# Side-chain recognition between a minibinder and CspD

The target is the cold shock-like protein CspD from Pseudomonadota: MPSGKVKWFNNAKGYGFIIEDGCSDDLFAHFSAIQMDGYKTLKAGQAVSFEKKTVDDGVHAVNITPLLRASHSVLSG

The starting binder is a helical design of 85 residues: DSESEDELIDRILRIFVRELREGIESGRGEEAVKKVERILKKLIKENEDNEDIRRFLESLLSFIENNRKNPKFIIKILKLMLEDD

Co-folded model of the target and the binder:
């Protein structure tokens, strides 16, 4: 279950770059046509989970899901 | 803002696709990748004051450096960045 942070993301086109936790290599991330489901923006530093996919000898991130850790749990108070 | 970040990014990507295409078609794909890397380093210096563009260029440079042996993969990804929504 790879996780990482968004390094840069273009929300209009649905792609960007992610740096995996514990790794120094950047991964290309593509939302593909699957996503319009309501996560409108990703910003640099956004925590995400993702899957790795090998394409033509390259690896990129797919199925990027925001890890929403709002300020605290729902019980913050 | 006369030119948006998306317009600048698209213009840069089209230049790189052209360079890579010409290199791949002539059997010099790796040379074309090196040329793109040099252009990226210059663009990073030219855009140090624009953090969003600089981050894009640095991320793209790192991606290309990690895939120097695969010009065909690089151009495929650049084309995906240019494709319509």
């Amino acid at each position: 279950m790879p996780s990482g942070k968004v390094k840069w993301f273009n929300n209009a086109k649905g792609y960007g770059f992610i740096i995996e936790d514990g790794c120094s290599d950047d991964l290309f991330a593509h939302f593909s046509a699957i996503q319009m489901d309501g996560y409108k923006t990703l910003k640099a530093g956004q925590a995400v989970s993702f899957e790795k996919k090998t394409v033509d000898d390259g690896v990129h991130a797919v199925n990027i899901t925001p890890l929403l850790r709002a300020s605290h749990s729902v019980l913050s108070g | 803002d006369s030119e948006s970040e998306d317009e600048l990014i698209d213009r840069i990507l089209r230049i790189f696709v052209r360079e890579l295409r010409e290199g791949i078609e002539s059997g010099r794909g790796e040379e074309a990748v090196k040329k793109v890397e040099r252009i990226l380093k210059k663009l990073i210096k030219e855009n140090e004051d624009n953090e969003d563009i600089r981050r894009f260029l640095e991320s793209l440079l790192s991606f290309i450096e990690n895939n120097r042996k695969n010009p065909k993969f690089i151009i495929k990804i650049l084309k995906l960045m240019l494709e319509d929504d």

The site lies on the target's β-strands, where W8, Y15, F17 and F28 form an aromatic surface bordered by charged residues, including K7, K13, D25 and D56. The binder meets it with helices 1, 3 and 4. All structures and binding outcomes described here come from computation, not from measurement. Each round makes replacements in the best binder so far, called the incumbent, and is judged against it.

## Round 1: N66→D and M81→L

Binder N66 rests against target D25, while M81 lies across target Y15, F17 and F28. The variant ranks lower and is set aside.

No reliable bound arrangement emerges, so any explanation is tentative. Aspartate may repel target D25, and branched leucine may fit the rings less well than flexible methionine.

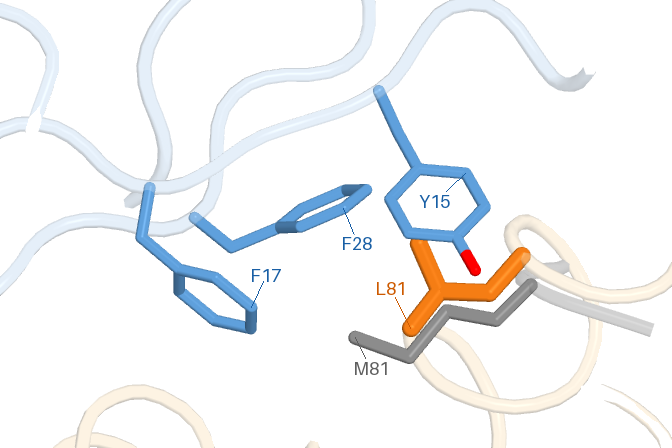
M81→L is shown with the old side chain in gray, the new one in orange, and target Y15, F17 and F28 in blue. Here and below, any dashes link polar atoms that lie close in one sampled model; the text counts only contacts that most of the models share.

## Round 2: R55→M and F63→Y

On helix 3, R55 grazes target K7 and W8, and F63 sits against target F17. Predicted binding is essentially unchanged, and the incumbent stays.

M55 remains peripheral, while Y63 keeps target F17 and adds D26, L27 and F28. The broader contact brings no evident benefit.

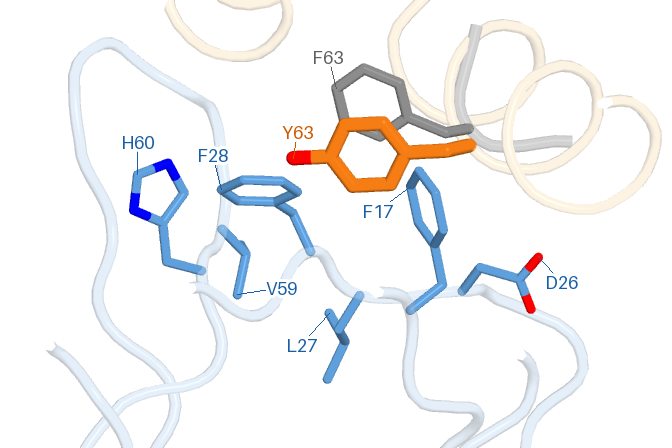
F63→Y is shown beside target F17, D26, L27 and F28.

## Round 3: N66→F and L82→Q

Binder N66 contacts target D25, and L82, on helix 4, only brushes target K13. The pair is predicted to be tolerated, without gain, and is not kept.

F66 still lies against target D25, while Q82 has no lasting partner. Nearby binder residues gain contacts with target W8 and Y15 and lose contact with K7, shifts that may offset one another.

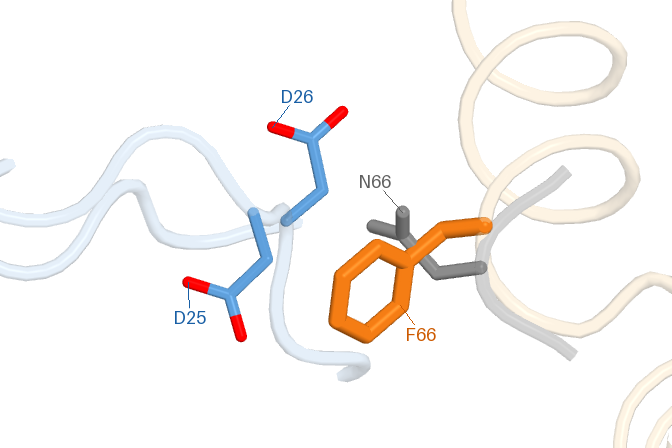
N66→F is shown beside target D25 and D26.

## Round 4: F73→K and L80→A

On helix 4, F73 covers target G58 and L80 meets target F28. Predicted binding is weaker, so the starting design remains the incumbent.

The variant cannot be placed on the target with confidence. Both replacements remove hydrophobic bulk from the binding face, a plausible cause, but their effects cannot be separated.

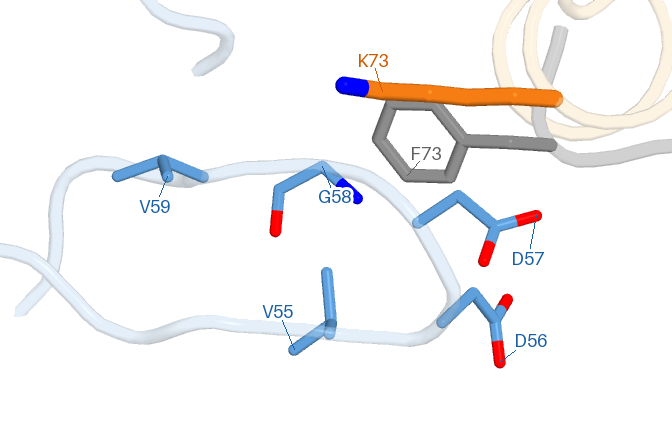
F73→K is shown with the target segment from V55 to V59.

## Round 5: D52→E and R55→F

Both positions are on helix 3, where D52 skims target W8 and R55 skims target K7 and W8. The variant ranks level with the incumbent and is not adopted.

F55 settles against target W8, while E52 makes no persistent contact. An extra ring beside this tryptophan appears to offer little.

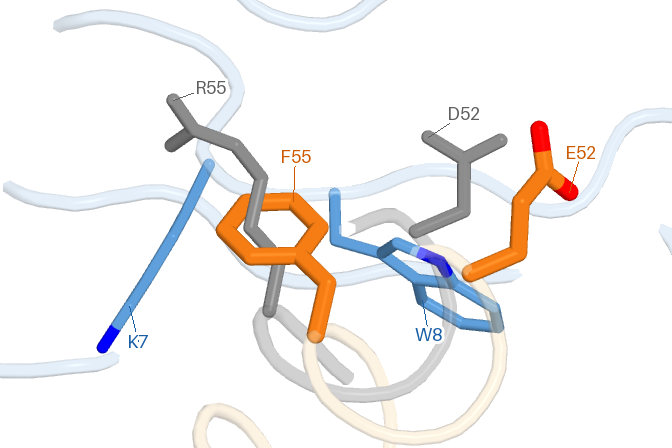
R55→F and D52→E are shown near target K7 and W8.

## Round 6: L82→Q and D85→R

Binder L82 has only a glancing contact with target K13, and the C-terminal D85 has no regular partner. Predicted binding is far stronger, and the variant becomes the incumbent.

R85 hydrogen-bonds to the backbone of target N11 and K40, lies against F31 and Y39, and also hydrogen-bonds to Y39. Elsewhere, binder S59 gains hydrogen bonds to target K7 and W8. Arginine suits such surroundings because its flat guanidinium group can donate hydrogen bonds while resting against rings. It is the likelier source of the gain, since Q82 stays off the target and also appears in the neutral pair of round 3.

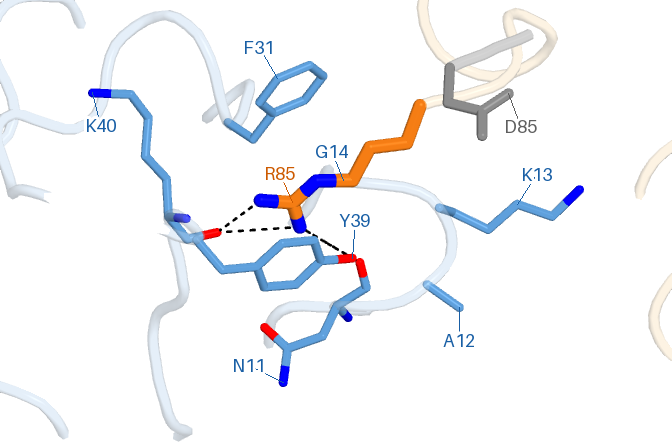
D85→R is shown among target N11, K13, F31, Y39 and K40.

## Round 7: D10→Y and S62→K

D10, on helix 1, forms a salt bridge with target K13, while S62, on helix 3, scarcely reaches target D26. The modelled interface improves, and both replacements are carried forward.

K62 forms a salt bridge with target D26 and hydrogen-bonds to the backbone of S24. Y10 merely grazes target K13. Lysine's reach into this acidic loop probably outweighs the lost bridge, although neither replacement is tested alone.

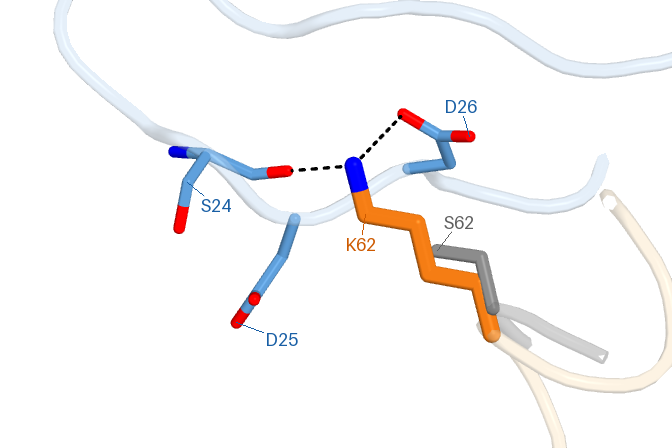
S62→K is shown beside target S24, D25 and D26.

## Round 8: D6→E and F73→H

In the incumbent, D6 on helix 1 pairs with the charge of target K13, and F73 covers target G58 and V59. The variant ranks far lower and is discarded.

E6 preserves the salt bridge, but H73 retains only target G58. Binder K62 and N66 also lose their hydrogen bonds to target S24 and D25, respectively. The smaller, more polar histidine may seat less well, disturbing the neighbouring helix.

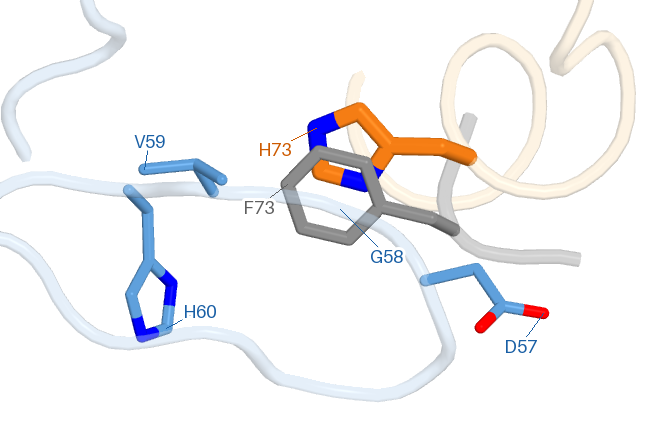
F73→H is shown with target D57, G58, V59 and H60.

## Round 9: F56→P and M81→I

Binder F56 leans on target W8 and Y15, and M81 spans target Y15, F17 and F28. Together the replacements are predicted to destabilize the complex severely, and neither is retained.

P56 loses target Y15 and I81 loses target F17; new contacts elsewhere with target N10 and H30 do not compensate. Poorer coverage of the aromatic surface is a likely cause, and proline may also distort helix 3.

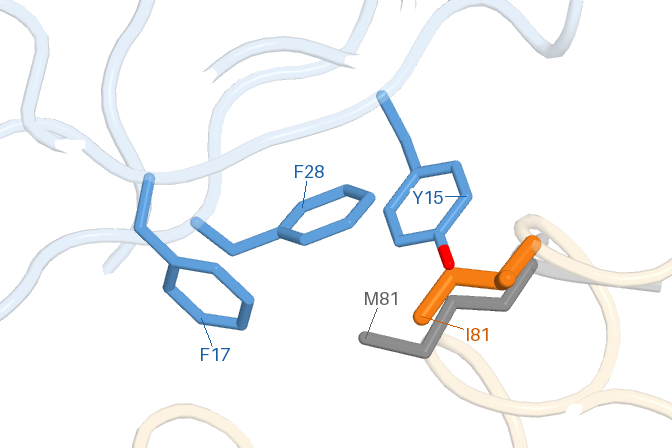
M81→I is shown against target Y15, F17 and F28.

## Round 10: N70→K and R85→Q

N70, in a binder loop, touches target D57 and hydrogen-bonds to its backbone. R85 engages target N11, F31, Y39 and K40. The modelled interface deteriorates sharply, and the incumbent stands.

K70 preserves the asparagine's contacts, whereas Q85 keeps only target F31. This points to position 85, where glutamine is shorter than arginine and uncharged.

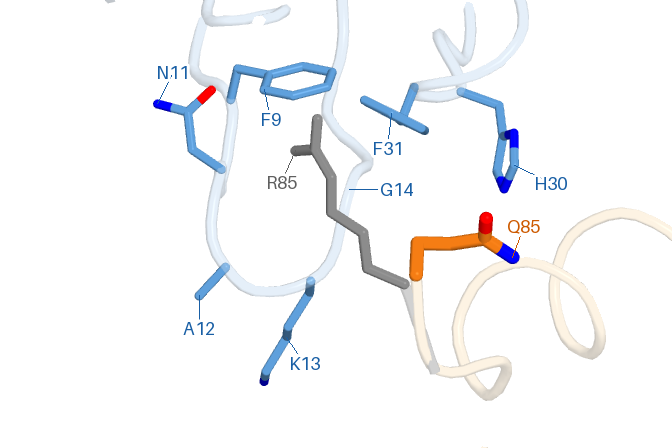
R85→Q is shown near target N11, K13, H30 and F31.

## Round 11: N70→S and M81→Y

Binder N70 holds the backbone of target D57, while M81 nestles among target Y15, F17 and F28. Predicted binding is much weaker, and the pair is dropped.

No dependable model of the complex results, so contacts cannot explain the loss. A rigid tyrosine may not fit where methionine bends, and serine may be too short to reach target D57.

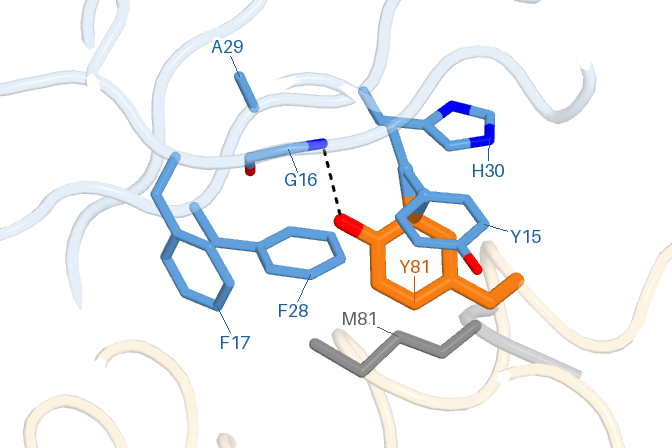
M81→Y is shown with target Y15, F17, F28 and H30.

## Round 12: K62→R and R85→Q

Binder K62 engages target D26 and the backbone of S24, and R85 links target N11, F31, Y39 and K40. The combination is predicted to be highly damaging and is rejected.

R62 keeps the salt bridge but loses the bond to target S24 and approaches the like-charged K7. Q85 touches target F31 and hydrogen-bonds to H30, apparently a poor substitute for the arginine's network. Both replacements may contribute.

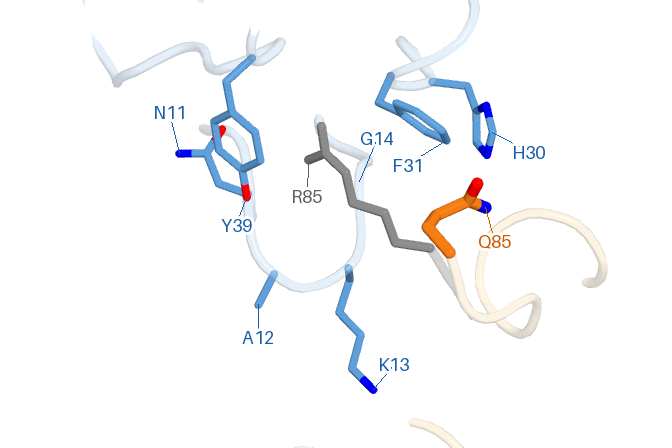
R85→Q is shown among target N11, H30, F31 and Y39.

## Round 13: R55→I and S59→I

Binder R55 now rests on target W8. S59, also on helix 3, hydrogen-bonds to target K7 and W8 and sits against W8 and F17. The variant ranks lower, leaving the incumbent in place.

I59 still meets both rings but has no hydroxyl for hydrogen bonding, and I55 hardly reaches target W8. Binder K62 also lies closer to the positive target K7. The lost hydrogen bonds seem the simplest explanation.

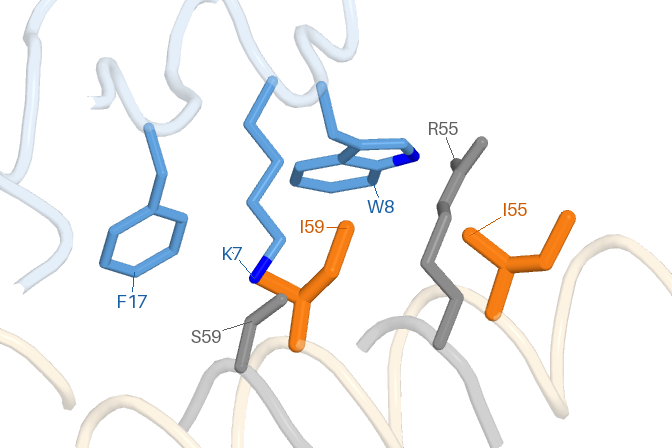
S59→I and R55→I are shown beside target K7, W8 and F17.

## Round 14: D6→N and R85→Q

Binder D6 makes a salt bridge with target K13, while R85 contacts target F31 and Y39 and the backbone of N11 and K40. Predicted binding is far weaker, and neither replacement is kept.

N6 trades the bridge for a hydrogen bond, and Q85 retains only target F31. Three different pairs containing R85→Q have now fallen steeply, strongly suggesting a shared cause in the missing arginine.

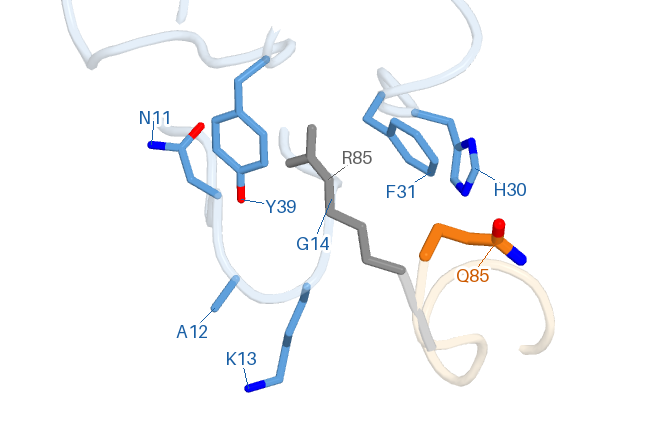
R85→Q is shown with target N11, G14, F31 and Y39.

## Round 15: F73→Y and R85→W

Binder F73 lies over target G58 and V59, and R85 hydrogen-bonds to target N11, Y39 and K40 beside F31. The variant ranks far below the incumbent and is set aside.

Y73 adds hydrogen bonds to target H60 and the backbone of V59. W85 rests against target K13, G14 and F31 but makes none of the arginine's hydrogen bonds, and binder S59 and N66 lose theirs to target K7 and D25. Bulk at position 85 appears unable to replace polar recognition, though a cost from Y73 cannot be excluded.

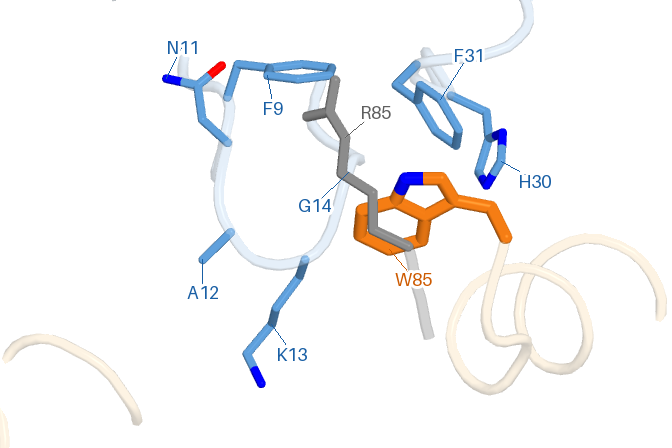
R85→W is shown near target N11, K13, G14 and F31.

## Round 16: K41→R and R55→Q

K41, on helix 2, has no sustained contact with the target, while R55 adjoins target W8. The replacements are predicted to be tolerated but bring no advantage, so the incumbent remains.

R41 stays out of the interface, and Q55 keeps target W8. As in rounds 2 and 5, position 55 seems not to need a positive charge.

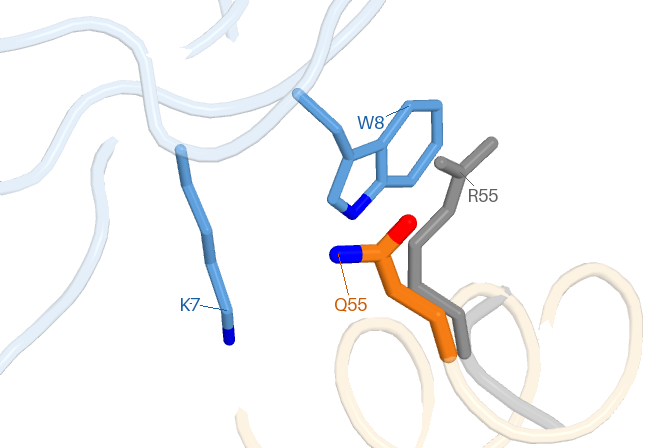
R55→Q is shown beside target K7 and W8.

## Round 17: R11→A and N70→K

Binder R11, on helix 1, lacks a stable target partner, and N70 touches target D57 and bonds to its backbone. The pair is predicted to be advantageous, and the variant becomes the incumbent.

A11 also lacks a partner, and K70 repeats the asparagine's contacts, so the replaced positions do not directly explain the gain. Binder F73 newly reaches target D56, and L80 reaches target H30. A small adjustment of helix 4, or lysine's attraction to the acidic target loop, may be responsible. The result also supports R85→Q as the main liability in round 10.

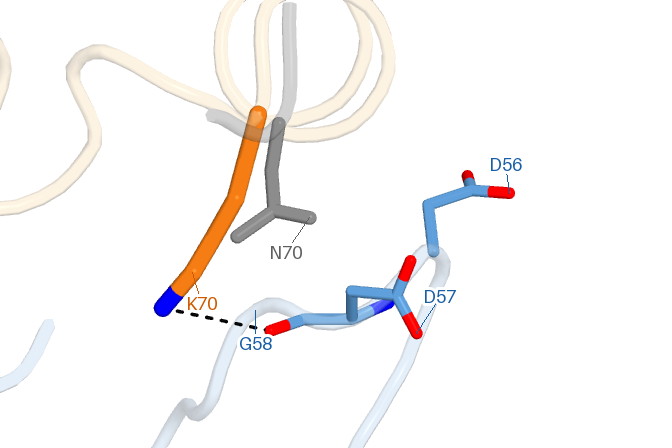
N70→K is shown with target D56, D57 and G58.

## The resulting design

The round 17 variant is the best overall and ranks far higher than the start. It carries D10→Y, R11→A, S62→K, N70→K, L82→Q and D85→R.

Its sequence is: DSESEDELIYAILRIFVRELREGIESGRGEEAVKKVERILKKLIKENEDNEDIRRFLESLLKFIENNRKKPKFIIKILKLMQEDR

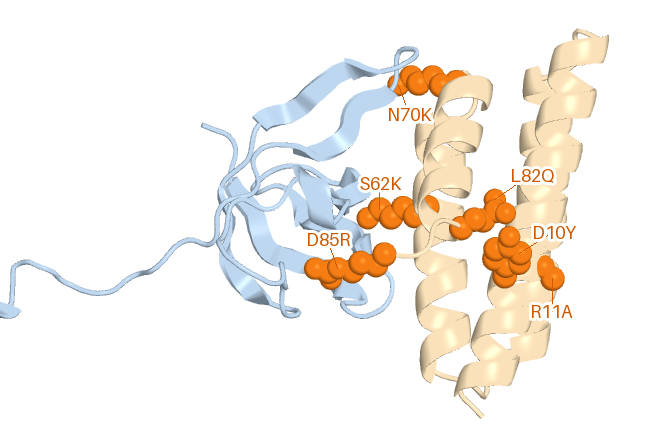
The whole final complex is shown with the target in pale blue, the binder in pale orange, and side chains that differ from the start as orange spheres.

## What CspD asks of a binder

The predictions favor a hydrophobic centre, with binder F56, F63, I77, L80 and M81 covering target W8, Y15, F17 and F28, and F73 lying over target G58 and V59. Flexible methionine appears to suit position 81, and phenylalanine position 73: every variant altering either ranks lower, although each carries a second replacement.

Around this centre, they favor polar side chains of suitable reach. The clearest case is arginine at 85, bonding to the target backbone beside F31 and Y39. Lysine at 62 complements target D26, and a small hydroxyl at 59 serves target K7 and W8. Binder D6, N66, K70 and K76 complete the rim, meeting target K13, D25, D57 and D56, respectively. Position 55 is comparatively permissive.

The predictions argue against glutamine or tryptophan at 85, proline within helix 3, loss of the hydroxyl at 59, and removal of hydrophobic bulk from the binding face of helix 4. They favor preserving the aromatic coverage while matching the charges and backbone groups at its edge.